User: The target is a bacterial ferritin-like domain-containing protein: MGFDQYHEPPEELSAETRTFARMCANLTEEAEAIGWYEQRISVEPDAAARNIMNNSLTEEYKHFSMELEHLFRAKPVWREIARGVLFQDGDIVANGEAAEKAGSEGSGAGAAQPTTAAADPSLGIGSLKESRP

The starting design is an 89-residue minibinder: DEEEERLTREGERLVRRALSYLLDPGIMDNAPQVEEALGYLAEARRALEEALARDPDSPEAYRLRRRAGKARHFFQDLGAARARMMARQ

Where does the binder sit?

Expert: Mainly, its fourth helix lies along a helical face of the target. Binder Arg63, Arg66, Arg67 and Lys70 meet a cluster of target glutamates, while binder Phe74 rests against target Trp36, Tyr37 and Arg40. All structures and binding outcomes here come from computed models of the complex, not from measurements.

User: Each design substitutes binder residues in the running best, initially the start. Can I order Pro59 to Trp with Tyr62 to Asp without losing binding?

Expert: Yes, binding is predicted to hold steady. Trp59 keeps the proline's contacts with target Gln5 and Tyr6 and adds Arg22 and Ala25. However, Asp62 gives up the tyrosine's contact with target Arg22, and binder Arg66 loses its salt bridges. The gains and losses may cancel, and the start remains the running best.

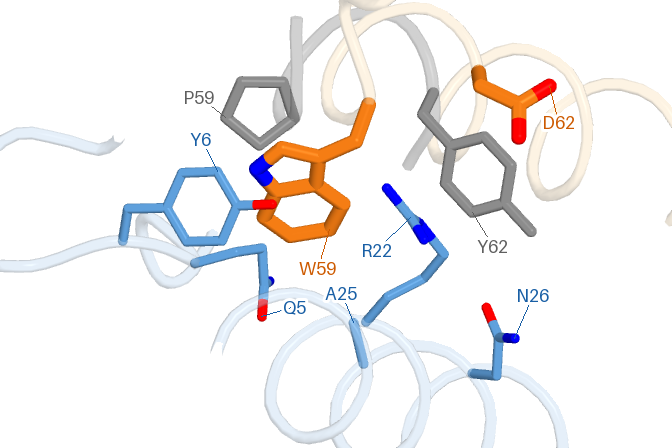
Pro59 to Trp and Tyr62 to Asp, with old side chains gray, new ones orange, and target residues including Gln5, Tyr6 and Arg22 blue. Each close-up shows one of several predicted models, with close polar atoms joined by dashes; some don't hold up in repeat predictions, and the text doesn't count them.

User: Do Arg63 to Gln, Arg67 to Glu and Ala71 to Tyr make it bind better?

Expert: No, predicted binding is worse, and no reliable complex emerges. Both arginines form salt bridges with target Glu29 in the running best, so removing them and adding an acid plausibly spoils the charge match. Tyrosine may also crowd target Trp36, which the small alanine touches.

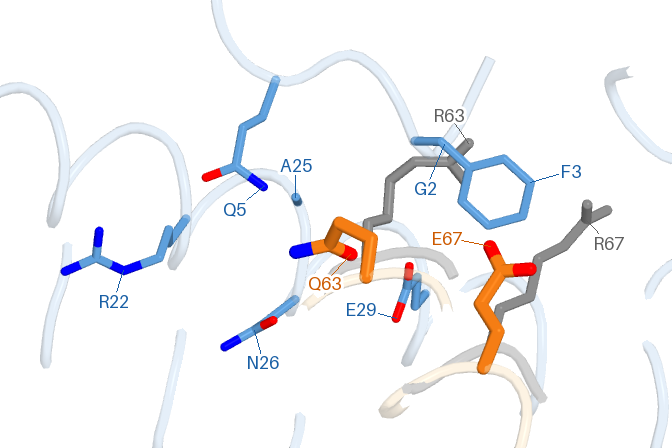
Arg63 to Gln and Arg67 to Glu near target Phe3, Ala25 and Glu29.

User: Rate Lys70 to His with Ala71 to Ile: helps, hurts or neutral?

Expert: It hurts in the prediction, leaving the binder's placement uncertain. Lys70 pairs with target Glu30 and Glu60 and hydrogen-bonds to His63. A shorter, mostly neutral histidine probably cannot sustain that network, though the branched isoleucine beside target Trp36 could share the blame.

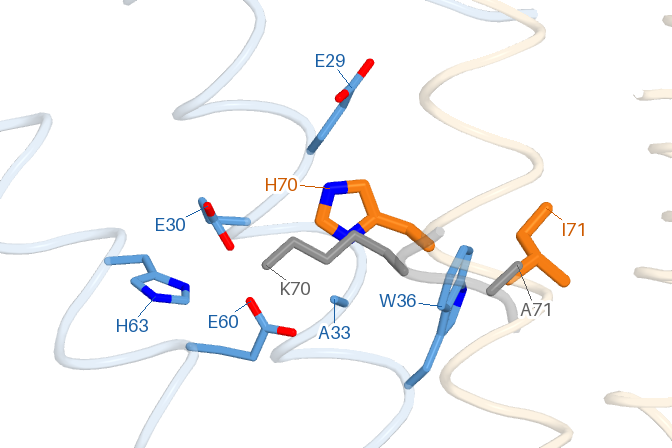
Lys70 to His and Ala71 to Ile near target Glu30, Trp36, Glu60 and His63.

User: Will the target be bound less tightly after Asp57 to Glu, Ser58 to Pro and Arg66 to Lys?

Expert: No, more tightly, according to the model. Loop residue Asp57 only grazes target Tyr6, whereas the longer Glu57 forms salt bridges with target Arg18 and Arg22. Lys66 preserves the bridges to target Glu30 and Glu67, and binder Tyr62 takes over hydrogen bonding to target Asn26. Pro58 makes no lasting contact. The new charge pairs are a plausible cause, although no substitution is tested alone. All three enter the running best.

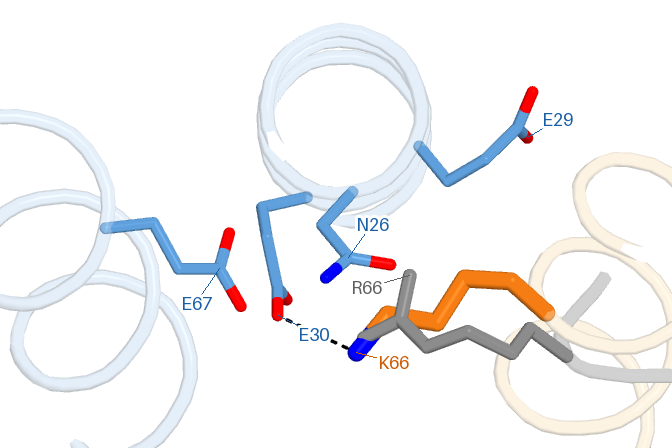
Arg66 to Lys among target Asn26, Glu29, Glu30 and Glu67.

User: Could Tyr21 to Phe with Pro59 to Leu cost the binder some grip?

Expert: Yes, the predicted grip loosens sharply. In the running best, Pro59 touches target Gln5 and Tyr6, while Tyr21, in the binder's first helix, has no stable target contact. The variant has no dependable placement, and the old contacts do not explain so large a loss.

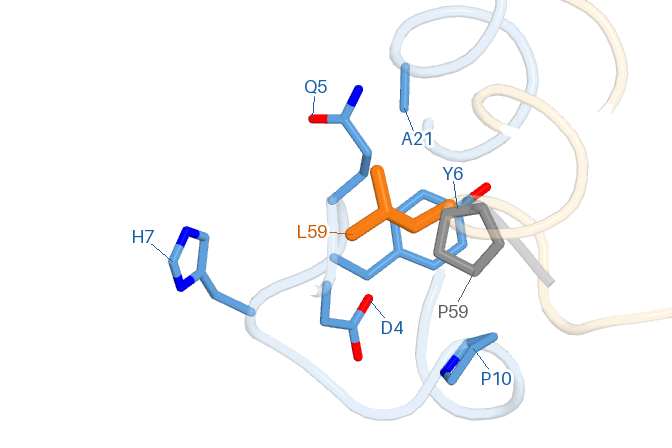
Pro59 to Leu, overlaid on the earlier design's pose, near target Gln5, Tyr6 and Ala21.

User: Can I safely order Ile27 to Val, Phe74 to Asp and Leu78 to Ile?

Expert: No, binding is expected to drop steeply, with no convincing docked arrangement. Aspartate replaces the ring lying against target Trp36, Tyr37 and Arg40 with a small charged group that is probably costly to bury. Binder Leu78 also touches target Arg40 and Met53, and binder Ile27 brushes that arginine, so the whole patch changes at once.

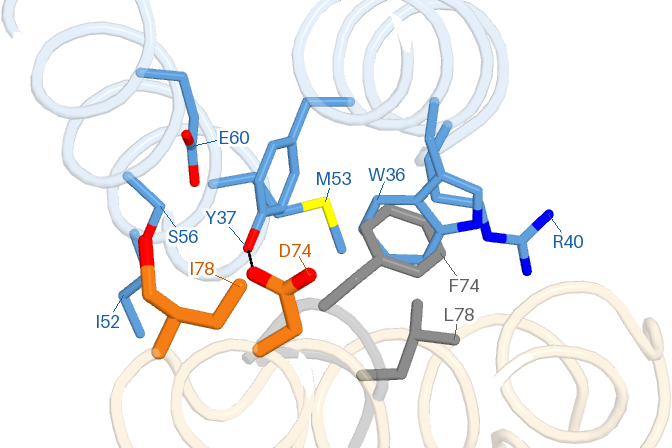
Phe74 to Asp and Leu78 to Ile near target Trp36, Tyr37, Arg40 and Met53.

User: Does binding improve with Met28 to Gly, Tyr62 to Trp and Lys66 to Arg?

Expert: No, modelled binding is far worse. Gly28, in the second helix, retains little of methionine's contact with target Arg40, and Trp62 loses tyrosine's hold on target Arg22 and Asn26. Arg66 still pairs with target Glu30 and Glu67, but the binder shifts and its Glu57 loses both salt bridges.

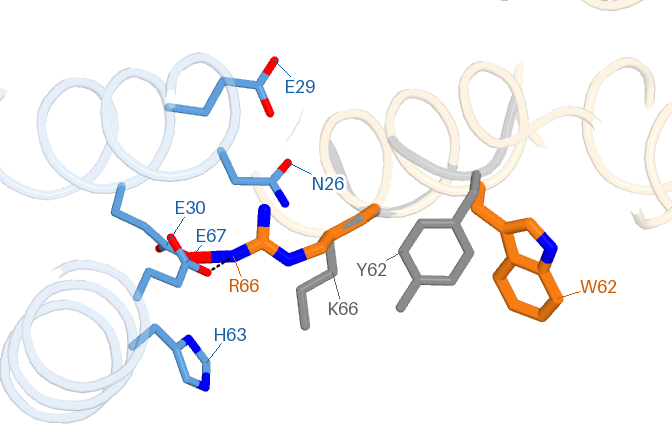
Lys66 to Arg and Tyr62 to Trp, with the old binder overlaid on the new pose, near target Asn26, Glu30 and Glu67.

User: Is Glu57 to Ile with Asp77 to Phe helpful, harmful or neutral?

Expert: Very harmful, as predicted binding goes, and the model cannot place the binder with confidence. Isoleucine cannot form Glu57's salt bridges with target Arg18 and Arg22, nor phenylalanine Asp77's hydrogen bonds with target Tyr37 and Ser56. The design probably loses two polar anchors together.

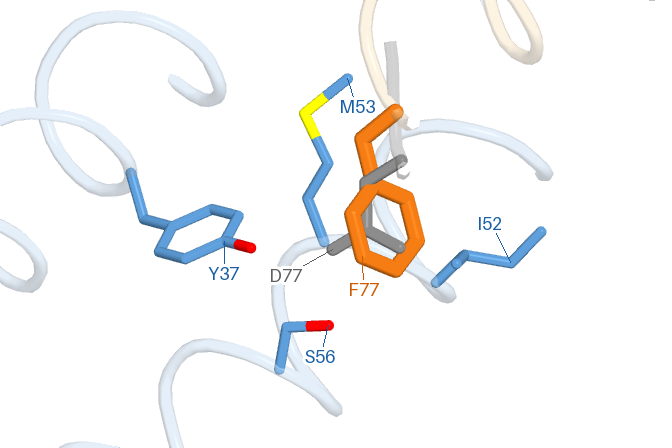
Asp77 to Phe near target Tyr37, Ile52, Met53 and Ser56.

User: Will the target be held less tightly after Met28 to His and Phe74 to Pro?

Expert: Yes, far less tightly in the prediction, with no trustworthy complex. Proline removes the aromatic contact with target Trp36, Tyr37 and Arg40 and may distort the binder's fourth helix, while histidine replaces a flexible methionine beside target Arg40.

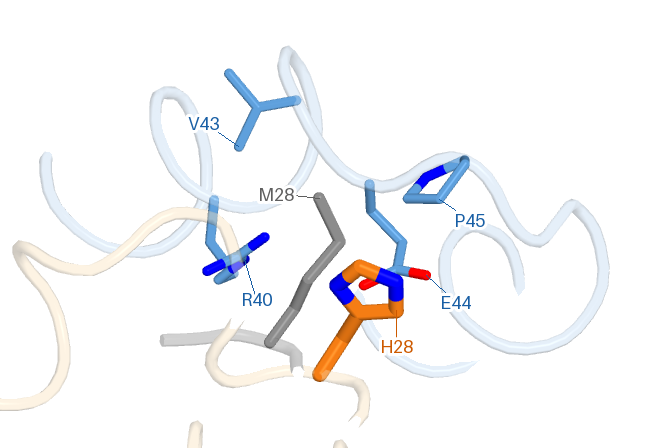
Met28 to His near target Arg40, Val43 and Glu44.

User: Could Glu57 to Gln with Lys70 to Ala loosen the grip?

Expert: Yes, the modelled grip becomes far looser. Gln57 merely skims target Arg18, without either salt bridge. Ala70 loses the links to target Glu30, Glu60 and His63 and scarcely reaches Ala33 and Trp36. Since glutamine is about the size of glutamate, the contacts at 57 appear to depend on charge. The running best keeps both charged residues.

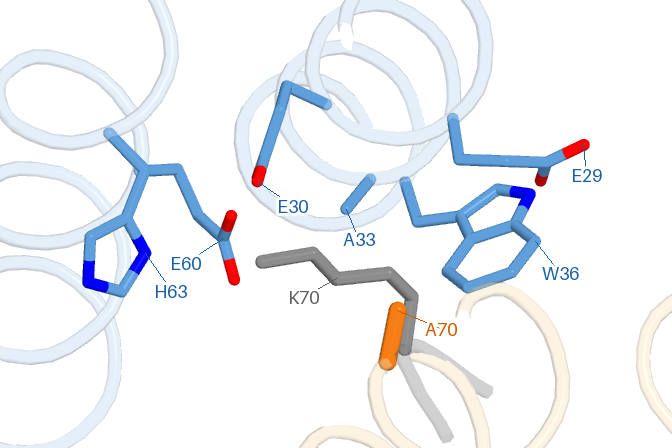
Lys70 to Ala near target Glu30, Ala33, Trp36 and Glu60.

User: Can I order Pro58 to Ser with Pro59 to Leu without losing binding?

Expert: Yes, binding is expected to improve. Leu59 keeps the proline's contacts with target Gln5 and Tyr6 and extends to Ala21 and Arg22, while position 58 still has no lasting target contact. The same leucine fares badly alongside binder Phe21 and Pro58, so its value seems to depend on context. This becomes the running best.

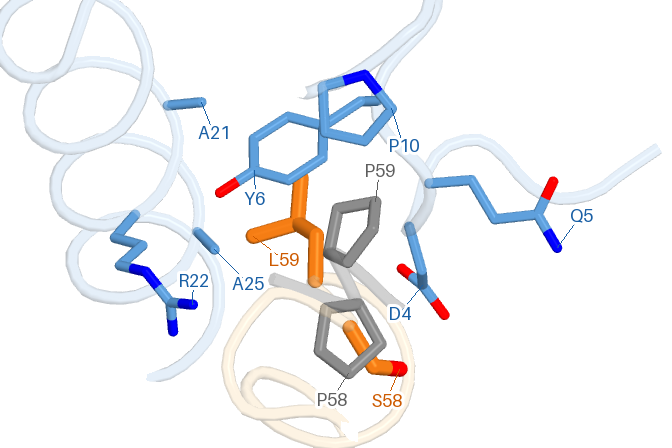
Pro59 to Leu and Pro58 to Ser near target Gln5, Tyr6, Ala21 and Arg22.

User: Do Asp77 to Trp and Arg88 to Asp strengthen binding?

Expert: No, computed binding weakens. Trp77 still touches target Ile52 and hydrogen-bonds to Ser56, but loses Tyr37. At binder position 88, a salt bridge with target Asp46 gives way to two neighboring negative charges, which likely repel.

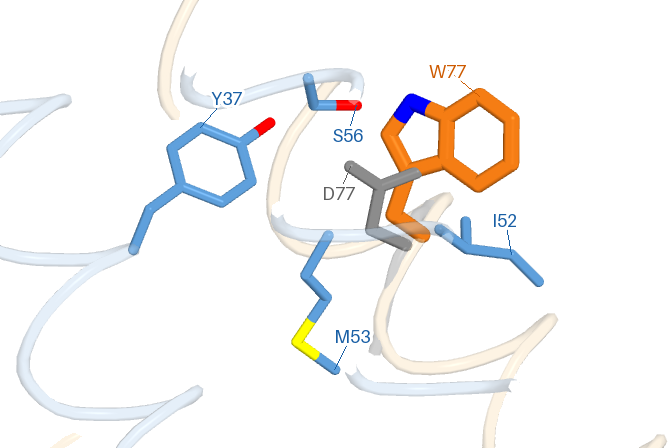
Asp77 to Trp near target Tyr37, Ile52 and Ser56.

User: How do you rate Leu59 to Arg with Arg88 to Lys?

Expert: It hurts predicted binding. Arg59 touches only target Tyr6, giving up Gln5, Ala21 and Arg22, whereas Lys88 maintains the salt bridge with target Asp46. That points tentatively to position 59, where a positive charge may sit poorly near target Arg22.

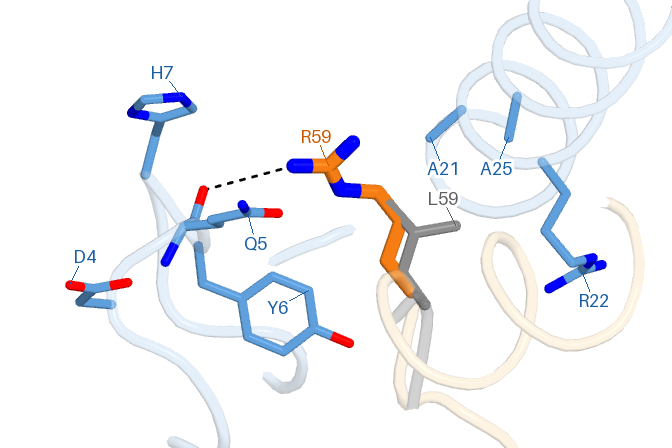
Leu59 to Arg near target Gln5, Tyr6, Ala21 and Arg22.

User: Will binding be less tight after Met28 to Asp and Phe74 to Tyr?

Expert: No, it is modelled as about equally tight. Tyr74 meets target Trp36, Tyr37 and Arg40 as phenylalanine does, suggesting that either ring suits this patch. Asp28 loses methionine's contact with target Arg40 at no evident net cost. The running best is unchanged.

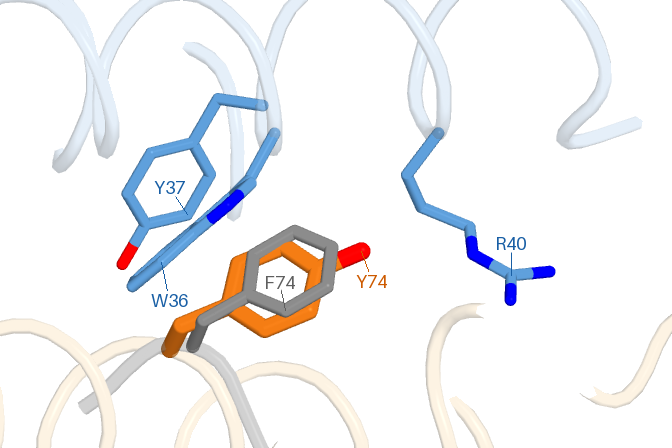
Phe74 to Tyr beside target Trp36, Tyr37 and Arg40.

User: Could Met28 to Tyr with Arg63 to Trp cost some grip?

Expert: Yes, the computed grip loosens. Tyr28 preserves contact with target Arg40. Trp63 stays against target Ala25 and Glu29, but loses Thr28 and trades the Glu29 salt bridge for a hydrogen bond, probably a poorer match for this acidic surface.

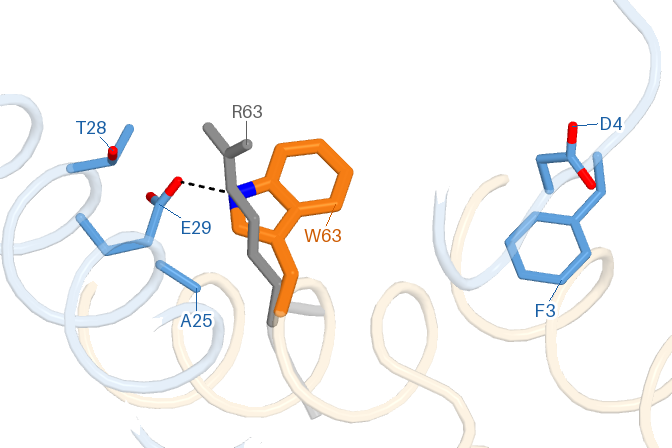
Arg63 to Trp near target Ala25, Thr28 and Glu29.

User: Can I order Arg84 to Val with Met85 to Arg without worrying about binding?

Expert: Yes, predicted binding improves. Val84 covers target Ala48 and Ile52 as the arginine does, but with a compact nonpolar side chain. Arg85 keeps methionine's contact with target Asp46 and adds a salt bridge to Glu44. Positive charge seems better placed facing this acidic loop, and both substitutions join the running best.

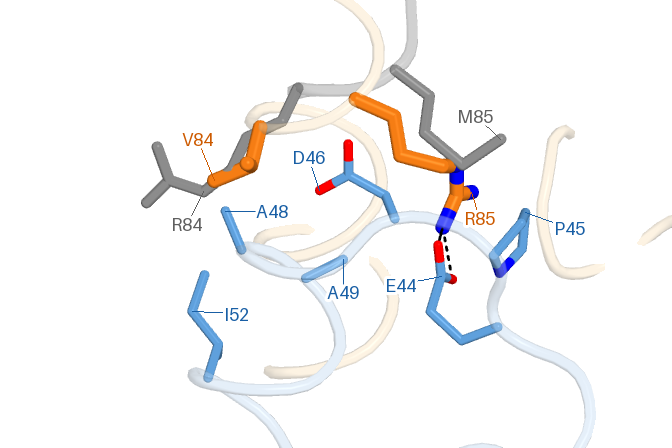
Arg84 to Val and Met85 to Arg near target Glu44, Asp46, Ala48 and Ile52.

User: Do Leu22 to Phe, Lys66 to Glu and Ala81 to Leu make it bind better?

Expert: No, it is predicted to bind far worse. Phe22 still touches target Trp36, and Leu81 adds target Met53, but Glu66 loses the salt bridges to target Glu30 and Glu67. Binder Lys70 also loses its bond to target His63, and binder Arg85 its bridge to target Glu44. Charge reversal is the likeliest cause, though the added bulk may contribute.

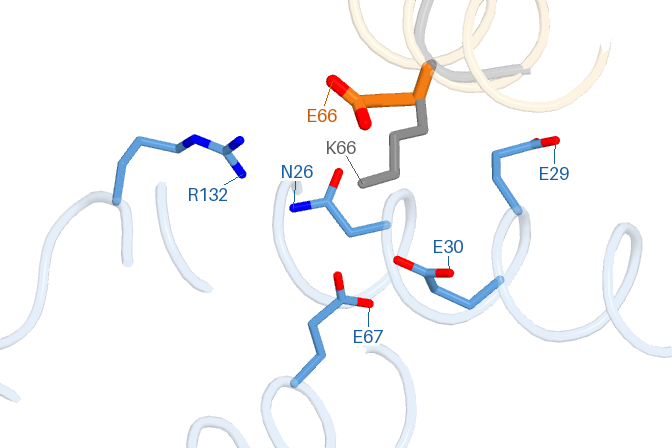
Lys66 to Glu near target Glu29, Glu30 and Glu67.

User: Rate Leu59 to Pro with Lys70 to Arg: helps, hurts or neutral?

Expert: It hurts badly in the model. Pro59 touches only target Tyr6, in place of leucine's contacts with target Gln5, Ala21 and Arg22. Arg70 keeps the salt bridges to target Glu30 and Glu60 but lacks the hydrogen bond to His63. Either loss could matter.

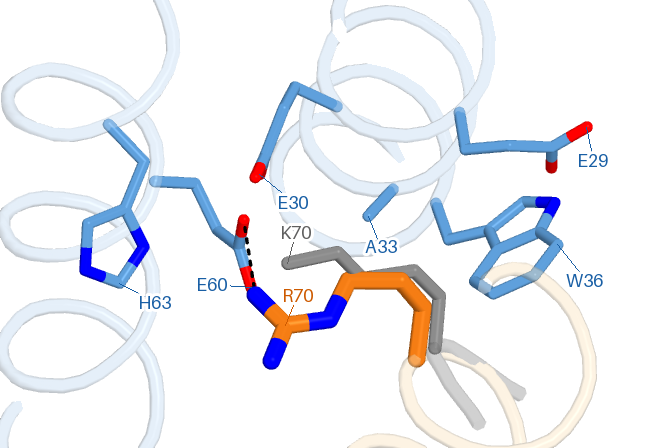
Lys70 to Arg near target Glu30, Glu60 and His63.

User: Which design ranks highest overall?

Expert: The one carrying Asp57 to Glu, Pro59 to Leu, Arg66 to Lys, Arg84 to Val and Met85 to Arg. Its predicted binding is far better than the start's, and its interface is modelled with confidence. Its sequence is: DEEEERLTREGERLVRRALSYLLDPGIMDNAPQVEEALGYLAEARRALEEALARDPESLEAYRLRKRAGKARHFFQDLGAARAVRMARQ

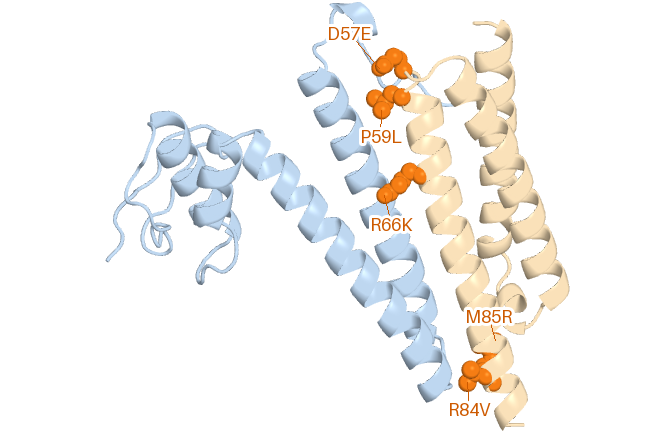
The final complex, with the target pale blue, the binder pale orange and side chains that differ from the start as orange spheres.

User: What does this target want from a binder?

Expert: The predictions favor a helix with positive side chains at 63, 66, 67 and 70 facing target Glu29, Glu30, Glu32, Glu60 and Glu67, with lysine at 70 also reaching target His63. Next to these, they favor phenylalanine or tyrosine at 74 against target Trp36, Tyr37 and Arg40, and aspartate at 77 bonding to target Tyr37 and Ser56.

At one end, the best design pairs binder Glu57 with target Arg18 and Arg22 and sets Leu59, following Ser58, against target Ala21. At the other, binder Val84 meets target Ala48 and Ile52, while binder Arg85 and Arg88 meet target Glu44 and Asp46.

Designs rank lower when they put acids at binder positions 66, 67 or 88, remove the charge at 57, 63 or 70, enlarge Ala71 or Asp77, or lose the aromatic ring at 74. Because the substitutions come in groups, each single-position preference remains an inference.